Client: The target is an ArnR1-like winged helix-turn-helix domain-containing protein from Thermoprotei, possibly just one domain of it, with this sequence: MKKRSRARIVYDILNHLAFRGSTTITGVSYIARMPYDRAEELVMDLEKRGLVRITKTESGRIVSITDKGLKALEDLEKAIKILEKLGLDTT

The starting antibody Fv, numbered sequentially along each chain, is: VH: QVQLVQSGAEVKKPGASVKVSCKASGYTFTLYELNWVRQAPGQGLEWIGVIMPMFGRTWLDQKFKDRVTITVDKSTSTAYMELSSLRSEDTAVYYCARFHVEYGALAYWGQGTLVTVSS VL: EIVLTQSPATLSLSPGERATLSCRASESLLYLGIERLNWFQQKPGQPPKLLIHAASTRVSGVPSRFSGSGSGTDFTLTISSLEPEDFAVYFCQQTRSRPWTFGGGTKVEIK

Backbone model:
């Protein structure tokens, strides 16, 4: 299987959060197809950038997308489409 | 404050088409999917489909795909749902509804548009 | 597509009584760590109002007498002590997979 770019992985995470709702950090690890520790680092980076919010609940840490994250998702979709039109595979 | 304001009630004959509008305000229209749901009198709720306004991308429940077209006009922040080849069983209140991304649920609803199909 | 079956179709109760509403899914609603089951209240002439998301989380402003529970395929909405404004129709909805589907509803009516 071809390894996805970081841009595509971030797109896939934000897309899930936007259209399927919040998930856990474990859920992000499944979307990203990466180990939990790497997914946690990625989620923390996304939160630092204001693209997601982490809420601690009794059932675990819940990751949800922010308005800034939704804007980033739109920008990422445009960028990925441009790269695909140029023959640059980001999948 | 998120608001969804729909067009007025319509009476149609079988075989006709209807186009219901949903004007959105209080949020960035292009960032959020807008859903359509209907409810026949005294009946439950039935999801029709959804549109992502920025790109016009839609997903429709299979039972509607041949008769429903969902579109947007980004300049007026308005979504449209057109249902063709109307039958009496299409008599219903049609709602637009916006997803709340944190809740993962349809938290914001239009007031509804009654479409009556009778001969 | 996921079928949601609500029972009973009608609950006839008095103010102050406890209401217990059931929603059963044709397949598990657990997806990426979250139970993708929502509860709505609907009064005549009004759109549905979201009460509970993620099976058990109350929406801000919803009274604490409303509680959701359950997991997998079996879910319950409980109203601990009915108030006059709680006599309405209640729907469950799943957002695990498209098409999104609703239960047939439970009408809570005054005895």
């Amino acid at each position: 299987m071809k390894k996805r770019s970081r841009a595509r992985i971030v797109y896939d995470i934000l897309n899930h959060l936007a259209f399927r709702g919040s998930t856990t950090i474990t859920g992000v690890s499944y979307i990203a197809r990466m180990p939990y520790d790497r997914a946690e680092e990625l989620v923390m980076d996304l939160e630092k950038r204001g693209l997601v919010r982490i809420t601690k609940t009794e059932s675990g840490r819940i990751v949800s997308i922010t308005d800034k994250g939704l804007k980033a998702l739109e920008d990422l979709e445009k960028a990925i489409k441009i790269l695909e039109k140029l023959g640059l595979d980001t999948t | 404050q998120v608001q969804l304001v729909q067009s007025g009630a319509e009476v149609k004959k079988p075989g006709a088409s209807v186009k219901v509008s949903c004007k959105a305000s209080g949020y960035t229209f292009t960032l959020y999917e807008l859903n359509w749901v209907r409810q026949a009198p005294g009946q439950g709720l039935e999801w029709i489909g959804v549109i992502m306004p920025m790109f016009g991308r839609t997903w429709l429940d299979q039972k509607f795909k041949d008769r429903v077209t969902i579109t947007v006009d980004k300049s007026t922040s308005t979504a449209y749902m057109e249902l063709s080849s109307l039958r009496s069983e299409d008599t219903a209140v049609y709602y637009c509804a916006r997803f709340h991304v944190e809740y993962g649920a349809l938290a914001y609803w239009g007031q509804g548009t009654l479409v009556t199909v009778s001969s | 597509e996921i079928v949601l079956t609500q029972s009973p179709a009608t609950l006839s109760l008095s103010p102050g009584e406890r209401a217990t509403l059931s929603c059963r899914a044709s397949e598990s609603l657990l997806y990426l760590g979250i139970e993708r089951l929502n509860w709505f209240q609907q009064k005549p002439g009004q759109p549905p109002k979201l009460l509970i998301h993620a099976a058990s989380t109350r929406v801000s402003g919803v009274p604490s007498r409303f509680s959701g529970s359950g997991s997998g395929t079996d879910f319950t909405l409980t109203i601990s002590s009915l108030e006059p404004e709680d006599f309405a129709v209640y729907f469950c909805q799943q957002t695990r997979s498209r098409p999104w589907t609703f239960g047939g509803g439970t009408k809570v009516e005054i005895k």

How does it sit?

Consultant: All structures and outcomes here are model predictions, untested by experiment. VH Glu33, Met52 and Phe99 gather around target Phe19. VH Leu31, Tyr32, Met54, Phe55 and Arg57 line the target helix running from Asp67 to Glu77, while VH Glu102 reaches the strands. VL covers the target's Arg20 to Thr23 loop and the helix beyond it.

Client: What does VL arginine 96 to phenylalanine do?

Consultant: It is predicted to be neutral. Both residues hydrogen-bond to target Arg20 through their backbone, which probably makes the side chain secondary. The starting sequence remains the working design.

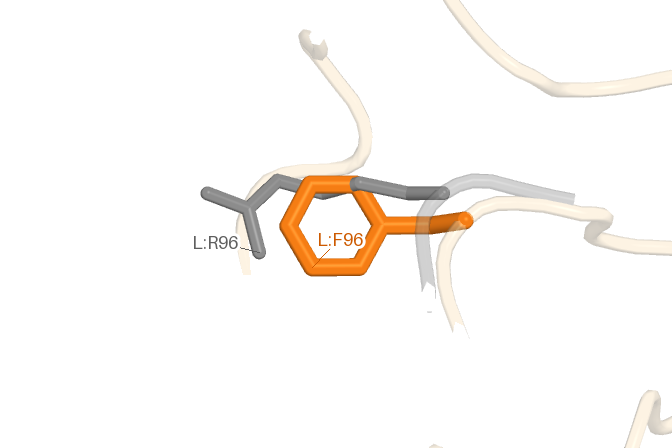
VL arginine 96 to phenylalanine, with no target residue near enough to draw; close-ups show old side chains gray, new ones orange and target residues blue. Throughout, dashed lines are the polar contacts of just the one model drawn; the discussion ignores those that don't recur across predictions.

Client: And VH phenylalanine 99 to leucine?

Consultant: The calculation shows no clear preference, so Phe99 stays. Its ring rests on target Phe19 and Gly21, whereas leucine only grazes Ala18, and VH Val101 loses its Ala18 contact. These losses leave the tie unexplained.

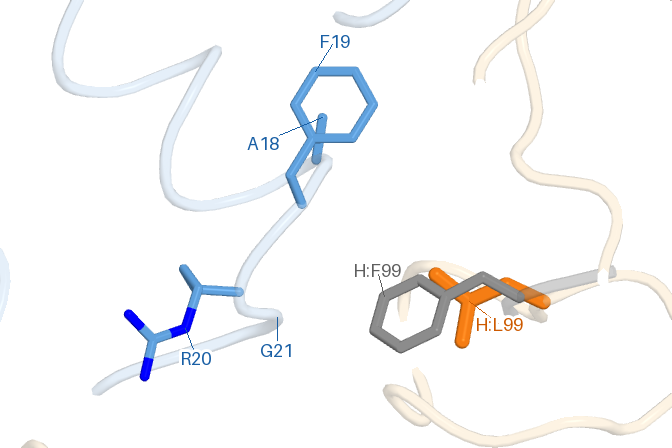
VH phenylalanine 99 to leucine, beside target Ala18 to Gly21.

Client: What about VL tyrosine 31 to serine with VL arginine 36 to glutamate?

Consultant: The pair is strongly disfavored by the calculation. Tyr31 normally lies against target Arg20, and Arg36 hydrogen-bonds to the backbone of target Arg20 and Ser22. The variant has no reliable pose, and either edit could be responsible.

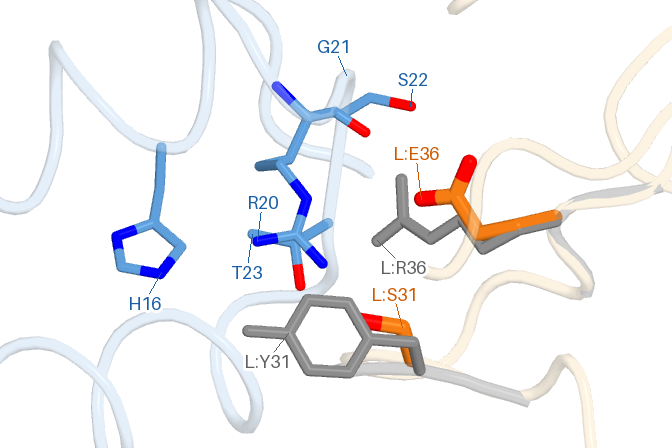
VL arginine 36 to glutamate and tyrosine 31 to serine, overlaid on the earlier pose near target Arg20 to Thr23.

Client: How about VH leucine 31 to glutamate with VH phenylalanine 99 to tyrosine?

Consultant: Together they are predicted to diminish binding sharply, and the placement becomes uncertain. Leu31 normally touches target Leu70, Lys71 and Glu74. A charge may suit that spot poorly, or a hydroxyl may crowd the target's Phe19 region; the pair cannot tell us which.

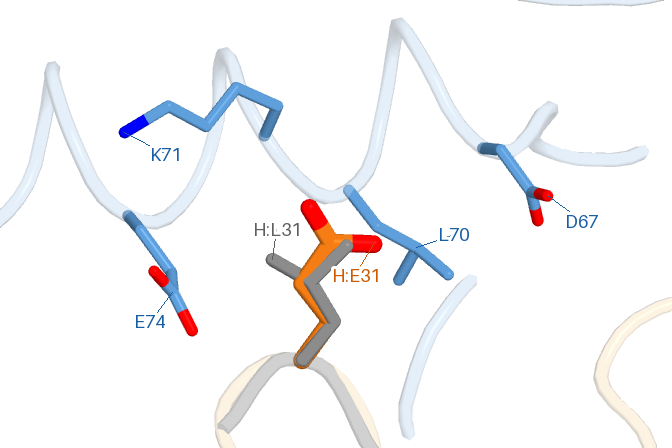
VH leucine 31 to glutamate, overlaid on the earlier pose near target Asp67, Leu70, Lys71 and Glu74.

Client: And VL arginine 36 to threonine?

Consultant: That is predicted to be deleterious. The hydrogen bonds to the target loop disappear with nothing lasting in their place, and VH Leu31 loses target Glu74. Threonine is probably too short to reach the loop.

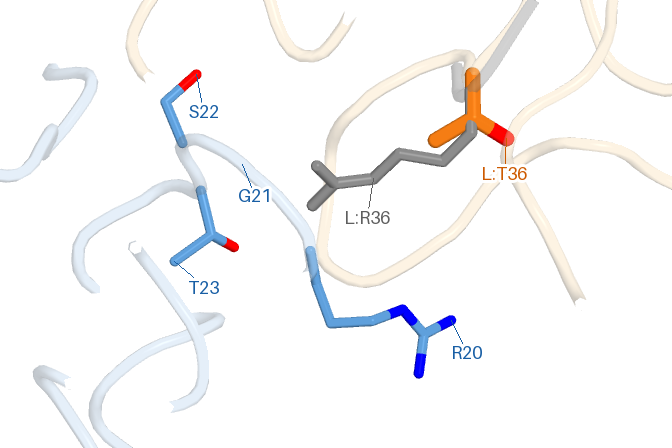
VL arginine 36 to threonine, beside target Arg20 to Thr23.

Client: What about VH glutamate 102 to phenylalanine with VL serine 97 to glycine?

Consultant: This variant is favored by the calculation and becomes the working design. Position 102 gives up a salt bridge with target Arg53, but keeps Ser64, adds packing on Thr55 and Ile62, and hydrogen-bonds through its backbone to Ser22. VL position 97 loses only a glancing contact with target Arg20. Along the target helix, VH Phe55 gains Glu74 as VH Leu31 loses Lys71 and Glu74. A ring covering the strands is a plausible reason for the gain, though neither edit is isolated.

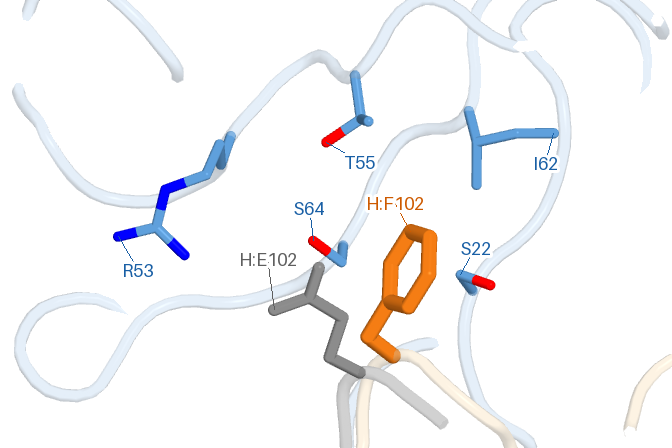
VH glutamate 102 to phenylalanine, with target Ser22, Arg53, Thr55, Ile62 and Ser64.

Client: What happens with VH threonine 30 to arginine?

Consultant: It is predicted to boost binding, so it joins the working design. Threonine has no lasting target contact, while arginine lies against Glu74 and forms a salt bridge with it. VH Phe55 also gains target Phe19 and Leu73 while leaving Lys78. These gains apparently outweigh the nearby positive charge of target Lys71.

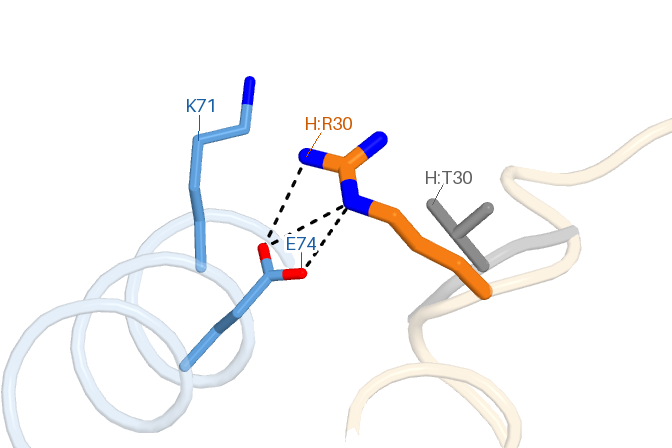
VH threonine 30 to arginine, with target Lys71 and Glu74.

Client: And VH phenylalanine 99 to arginine?

Consultant: The calculation disfavors it. Packing across target Phe19, Arg20 and Gly21 gives way to a hydrogen bond with the Ala18 backbone. VH Val101 also loses target Ala18 and its backbone hydrogen bond with Ser22. The new polar contact seems a poor substitute for the ring.

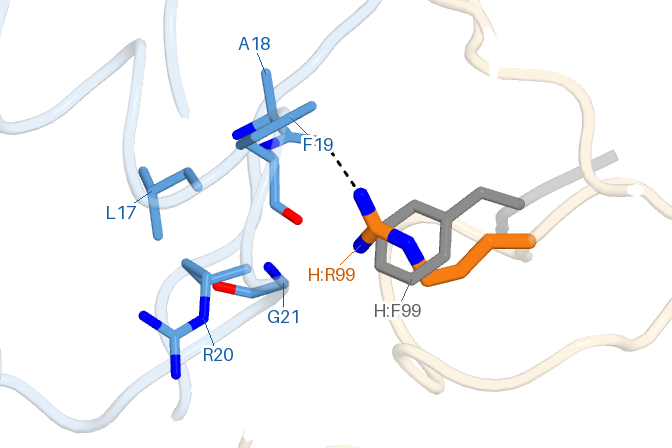
VH phenylalanine 99 to arginine, beside target Leu17 to Gly21.

Client: What about VH glutamate 33 to glycine?

Consultant: It is predicted to be neutral and is not kept. The contact with target Phe19 vanishes, which suggests that an acidic side chain contributes little beside that ring.

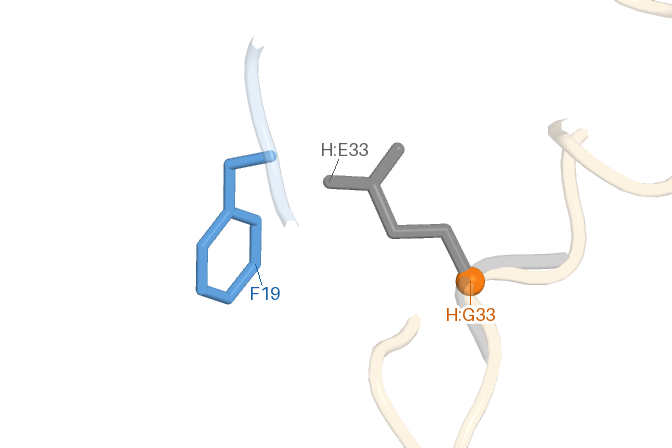
VH glutamate 33 to glycine, beside target Phe19.

Client: How do VH arginine 30 to lysine and VH arginine 57 to tyrosine fare together?

Consultant: They are predicted to destabilize the complex considerably. Lys30 keeps the salt bridge to target Glu74 but not the packing, and Tyr57 replaces the salt bridge to Glu77 with a hydrogen bond. VH Val101 loses target Ala18, although VH Leu31 gains Asp67 and Lys71. Poorer pairing with the acidic helix may be the cause, but the blame cannot be divided.

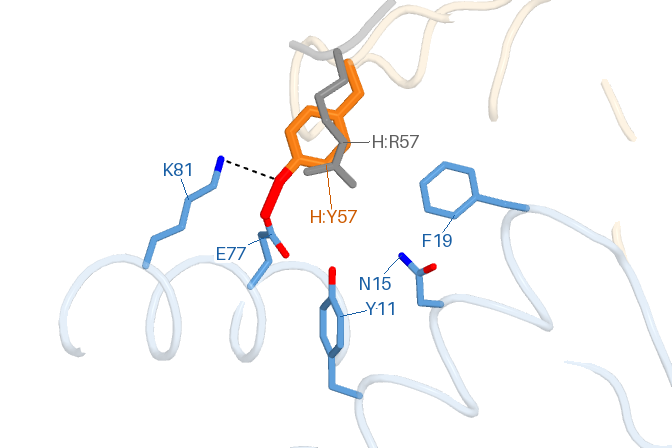
VH arginine 57 to tyrosine, with target Asn15, Phe19, Glu77 and Lys81.

Client: What does VH phenylalanine 99 to leucine do in the current working design?

Consultant: Here it is predicted to diminish binding. Leucine again only brushes target Ala18, and a new contact between VH Met54 and target Leu73 does not compensate. The ring now covers target Arg20 as well as Phe19 and Gly21, so there may be more to lose than in the earlier tie.

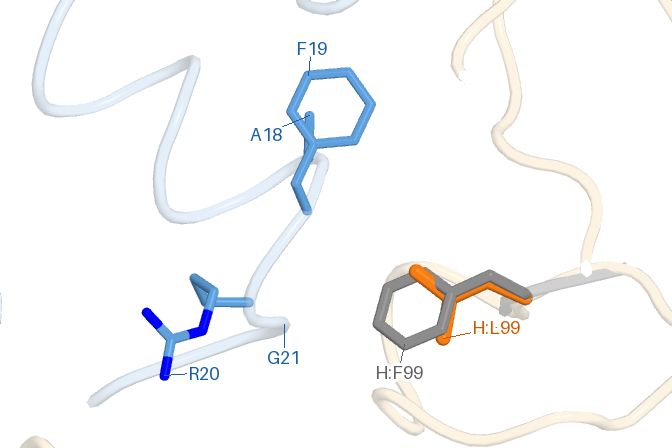
VH phenylalanine 99 to leucine, with target Ala18, Phe19, Arg20 and Gly21.

Client: And VL arginine 98 to serine?

Consultant: The prediction is essentially unchanged, so Arg98 stays. Only a faint contact with target Phe19 is lost, while VH Trp59 gains Phe19 and VH Met54 gains Leu73. The position looks peripheral.

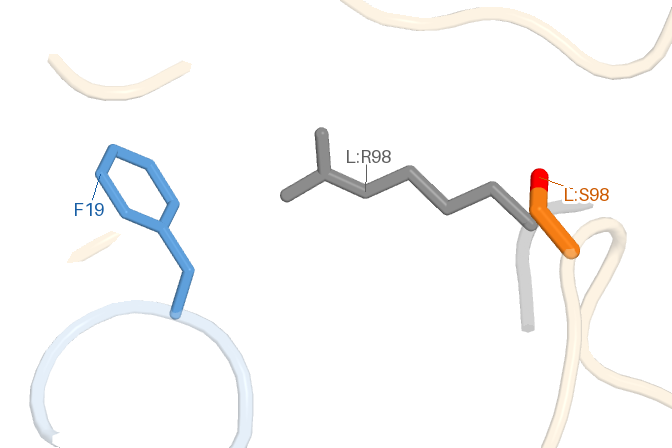
VL arginine 98 to serine, near target Phe19.

Client: What about VH phenylalanine 55 to asparagine with VH phenylalanine 99 to glutamate?

Consultant: The pair is predicted to be highly deleterious. Phe55 spans target Phe19, Leu73, Glu74 and Glu77, but asparagine merely skims Glu77. Glu99 makes no lasting contact, and VH Val101 loses target Ala18 and Ser22, though VH Leu31 regains Glu74. Removing both rings probably leaves Phe19 poorly covered.

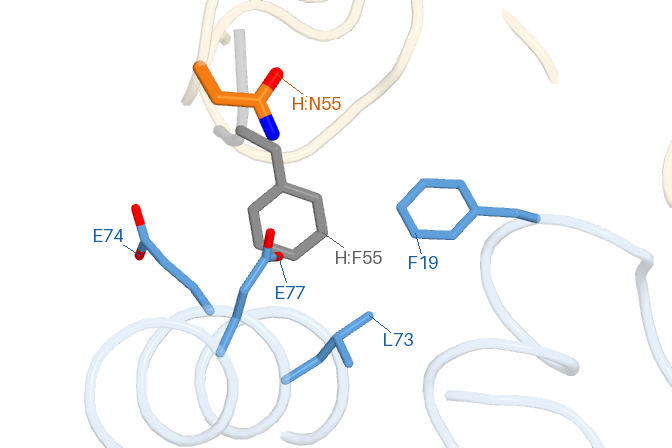
VH phenylalanine 55 to asparagine, with target Phe19, Leu73, Glu74 and Glu77.

Client: And VL arginine 98 to methionine?

Consultant: This is predicted to be neutral and is not carried forward. Methionine settles against target Phe19, as does VH Val50, and VH Met54 gains Leu73. However, VH Phe55 loses Phe19, so the changes may cancel out.

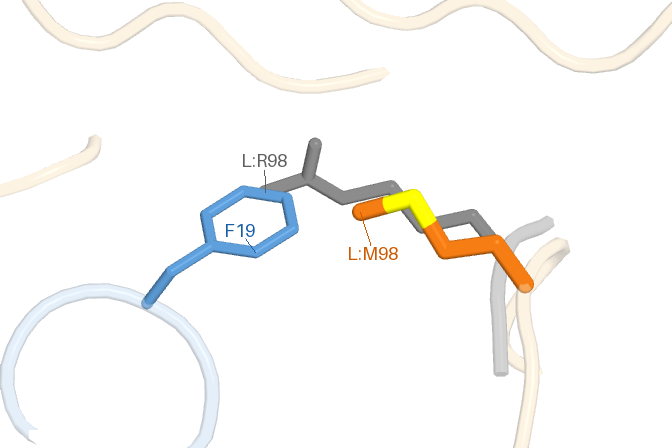
VL arginine 98 to methionine, near target Phe19.

Client: How about VH phenylalanine 55 to glutamate with VL glycine 33 to asparagine?

Consultant: The calculation strongly disfavors them and finds no dependable pose. Glutamate would replace ring packing with a negative charge near target Glu74 and Glu77. VL Gly33 only grazes target Thr24, but its flexibility could matter too.

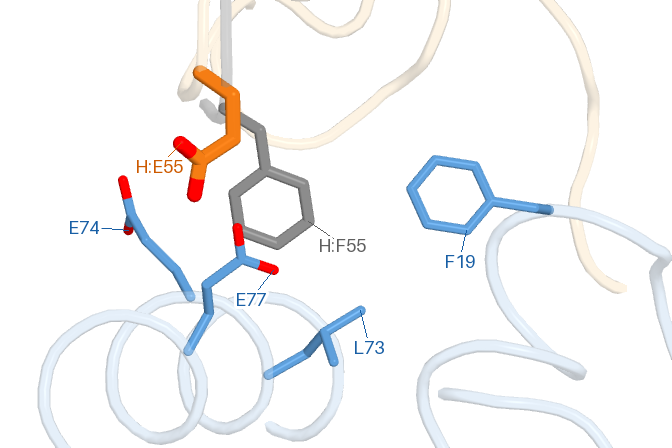
VH phenylalanine 55 to glutamate, overlaid on the earlier pose near target Phe19, Leu73, Glu74 and Glu77.

Client: And VH phenylalanine 55 to aspartate alone?

Consultant: It is predicted to destabilize the complex. The ring's packing disappears, and aspartate sits near the like charge of target Glu77. Lost hydrophobic cover would fit all the polar replacements here, with repulsion a likely extra cost for the acids.

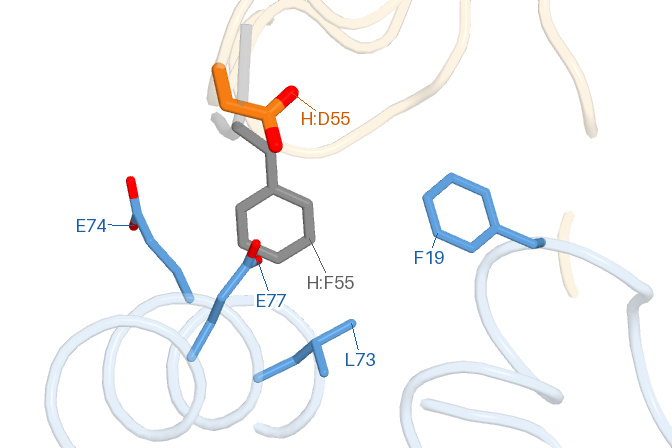
VH phenylalanine 55 to aspartate, with target Phe19, Leu73, Glu74 and Glu77.

Client: What about VH glutamate 33 to leucine with VL arginine 36 to tyrosine?

Consultant: The pair is predicted to be beneficial and enters the working design. Leu33 keeps the contact with target Phe19 using a nonpolar side chain. Tyr36 trades hydrogen bonds to the loop for packing on target Arg20, so reach may matter more here than positive charge. Elsewhere, VH Leu31 gains target Lys71, VH Met54 gains Leu73, and VH Arg30 no longer sits close to Lys71, while VH Val101 loses Ala18 and VH Phe102 loses Thr55. Neither edit can be credited alone.

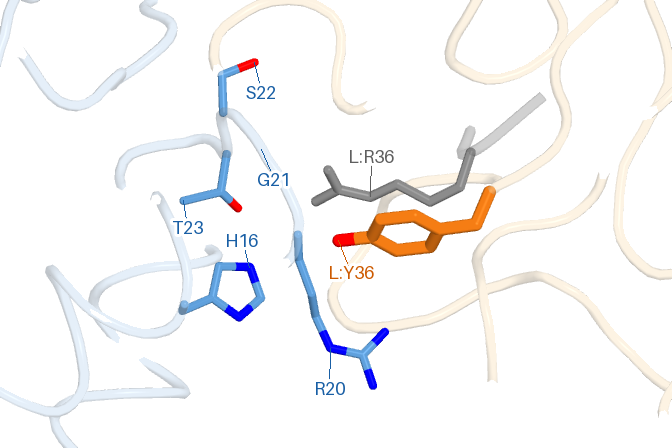
VL arginine 36 to tyrosine, with target His16 and Arg20 to Thr23.

Client: Which design comes out best overall?

Consultant: That variant does, with a confidently modelled interface, and it is strongly favored over the start by the calculation. It carries VH Arg30, Leu33 and Phe102 with VL Tyr36 and Gly97: VH: QVQLVQSGAEVKKPGASVKVSCKASGYTFRLYLLNWVRQAPGQGLEWIGVIMPMFGRTWLDQKFKDRVTITVDKSTSTAYMELSSLRSEDTAVYYCARFHVFYGALAYWGQGTLVTVSS VL: EIVLTQSPATLSLSPGERATLSCRASESLLYLGIEYLNWFQQKPGQPPKLLIHAASTRVSGVPSRFSGSGSGTDFTLTISSLEPEDFAVYFCQQTRGRPWTFGGGTKVEIK

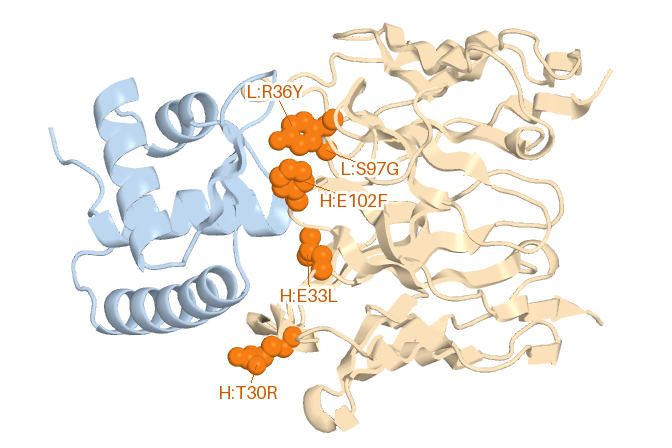
The final complex, with the target pale blue, the binder pale orange and side chains that differ from the start as orange spheres.

Client: So what does this target want from a binder?

Consultant: The predictions favor a nonpolar enclosure for target Phe19, with phenylalanines at VH 55 and 99, supported by VH Leu33, Met52 and Trp59. Along the target helix, they favor VH Leu31 and Tyr32 against Leu70, and arginines at VH 30 and 57 paired with Glu74 and Glu77. VL Tyr31 and Tyr36 cover target Arg20, while VH Val101 and Phe102 hydrogen-bond to Ser22 and lie against the strands. Several of these preferences rest on paired edits or modelled contacts alone.

VL 96 and 98 appear tolerant of change. The predictions argue against small polar or acidic residues at VH 55, replacing the ring at VH 99, and a short side chain at VL 36.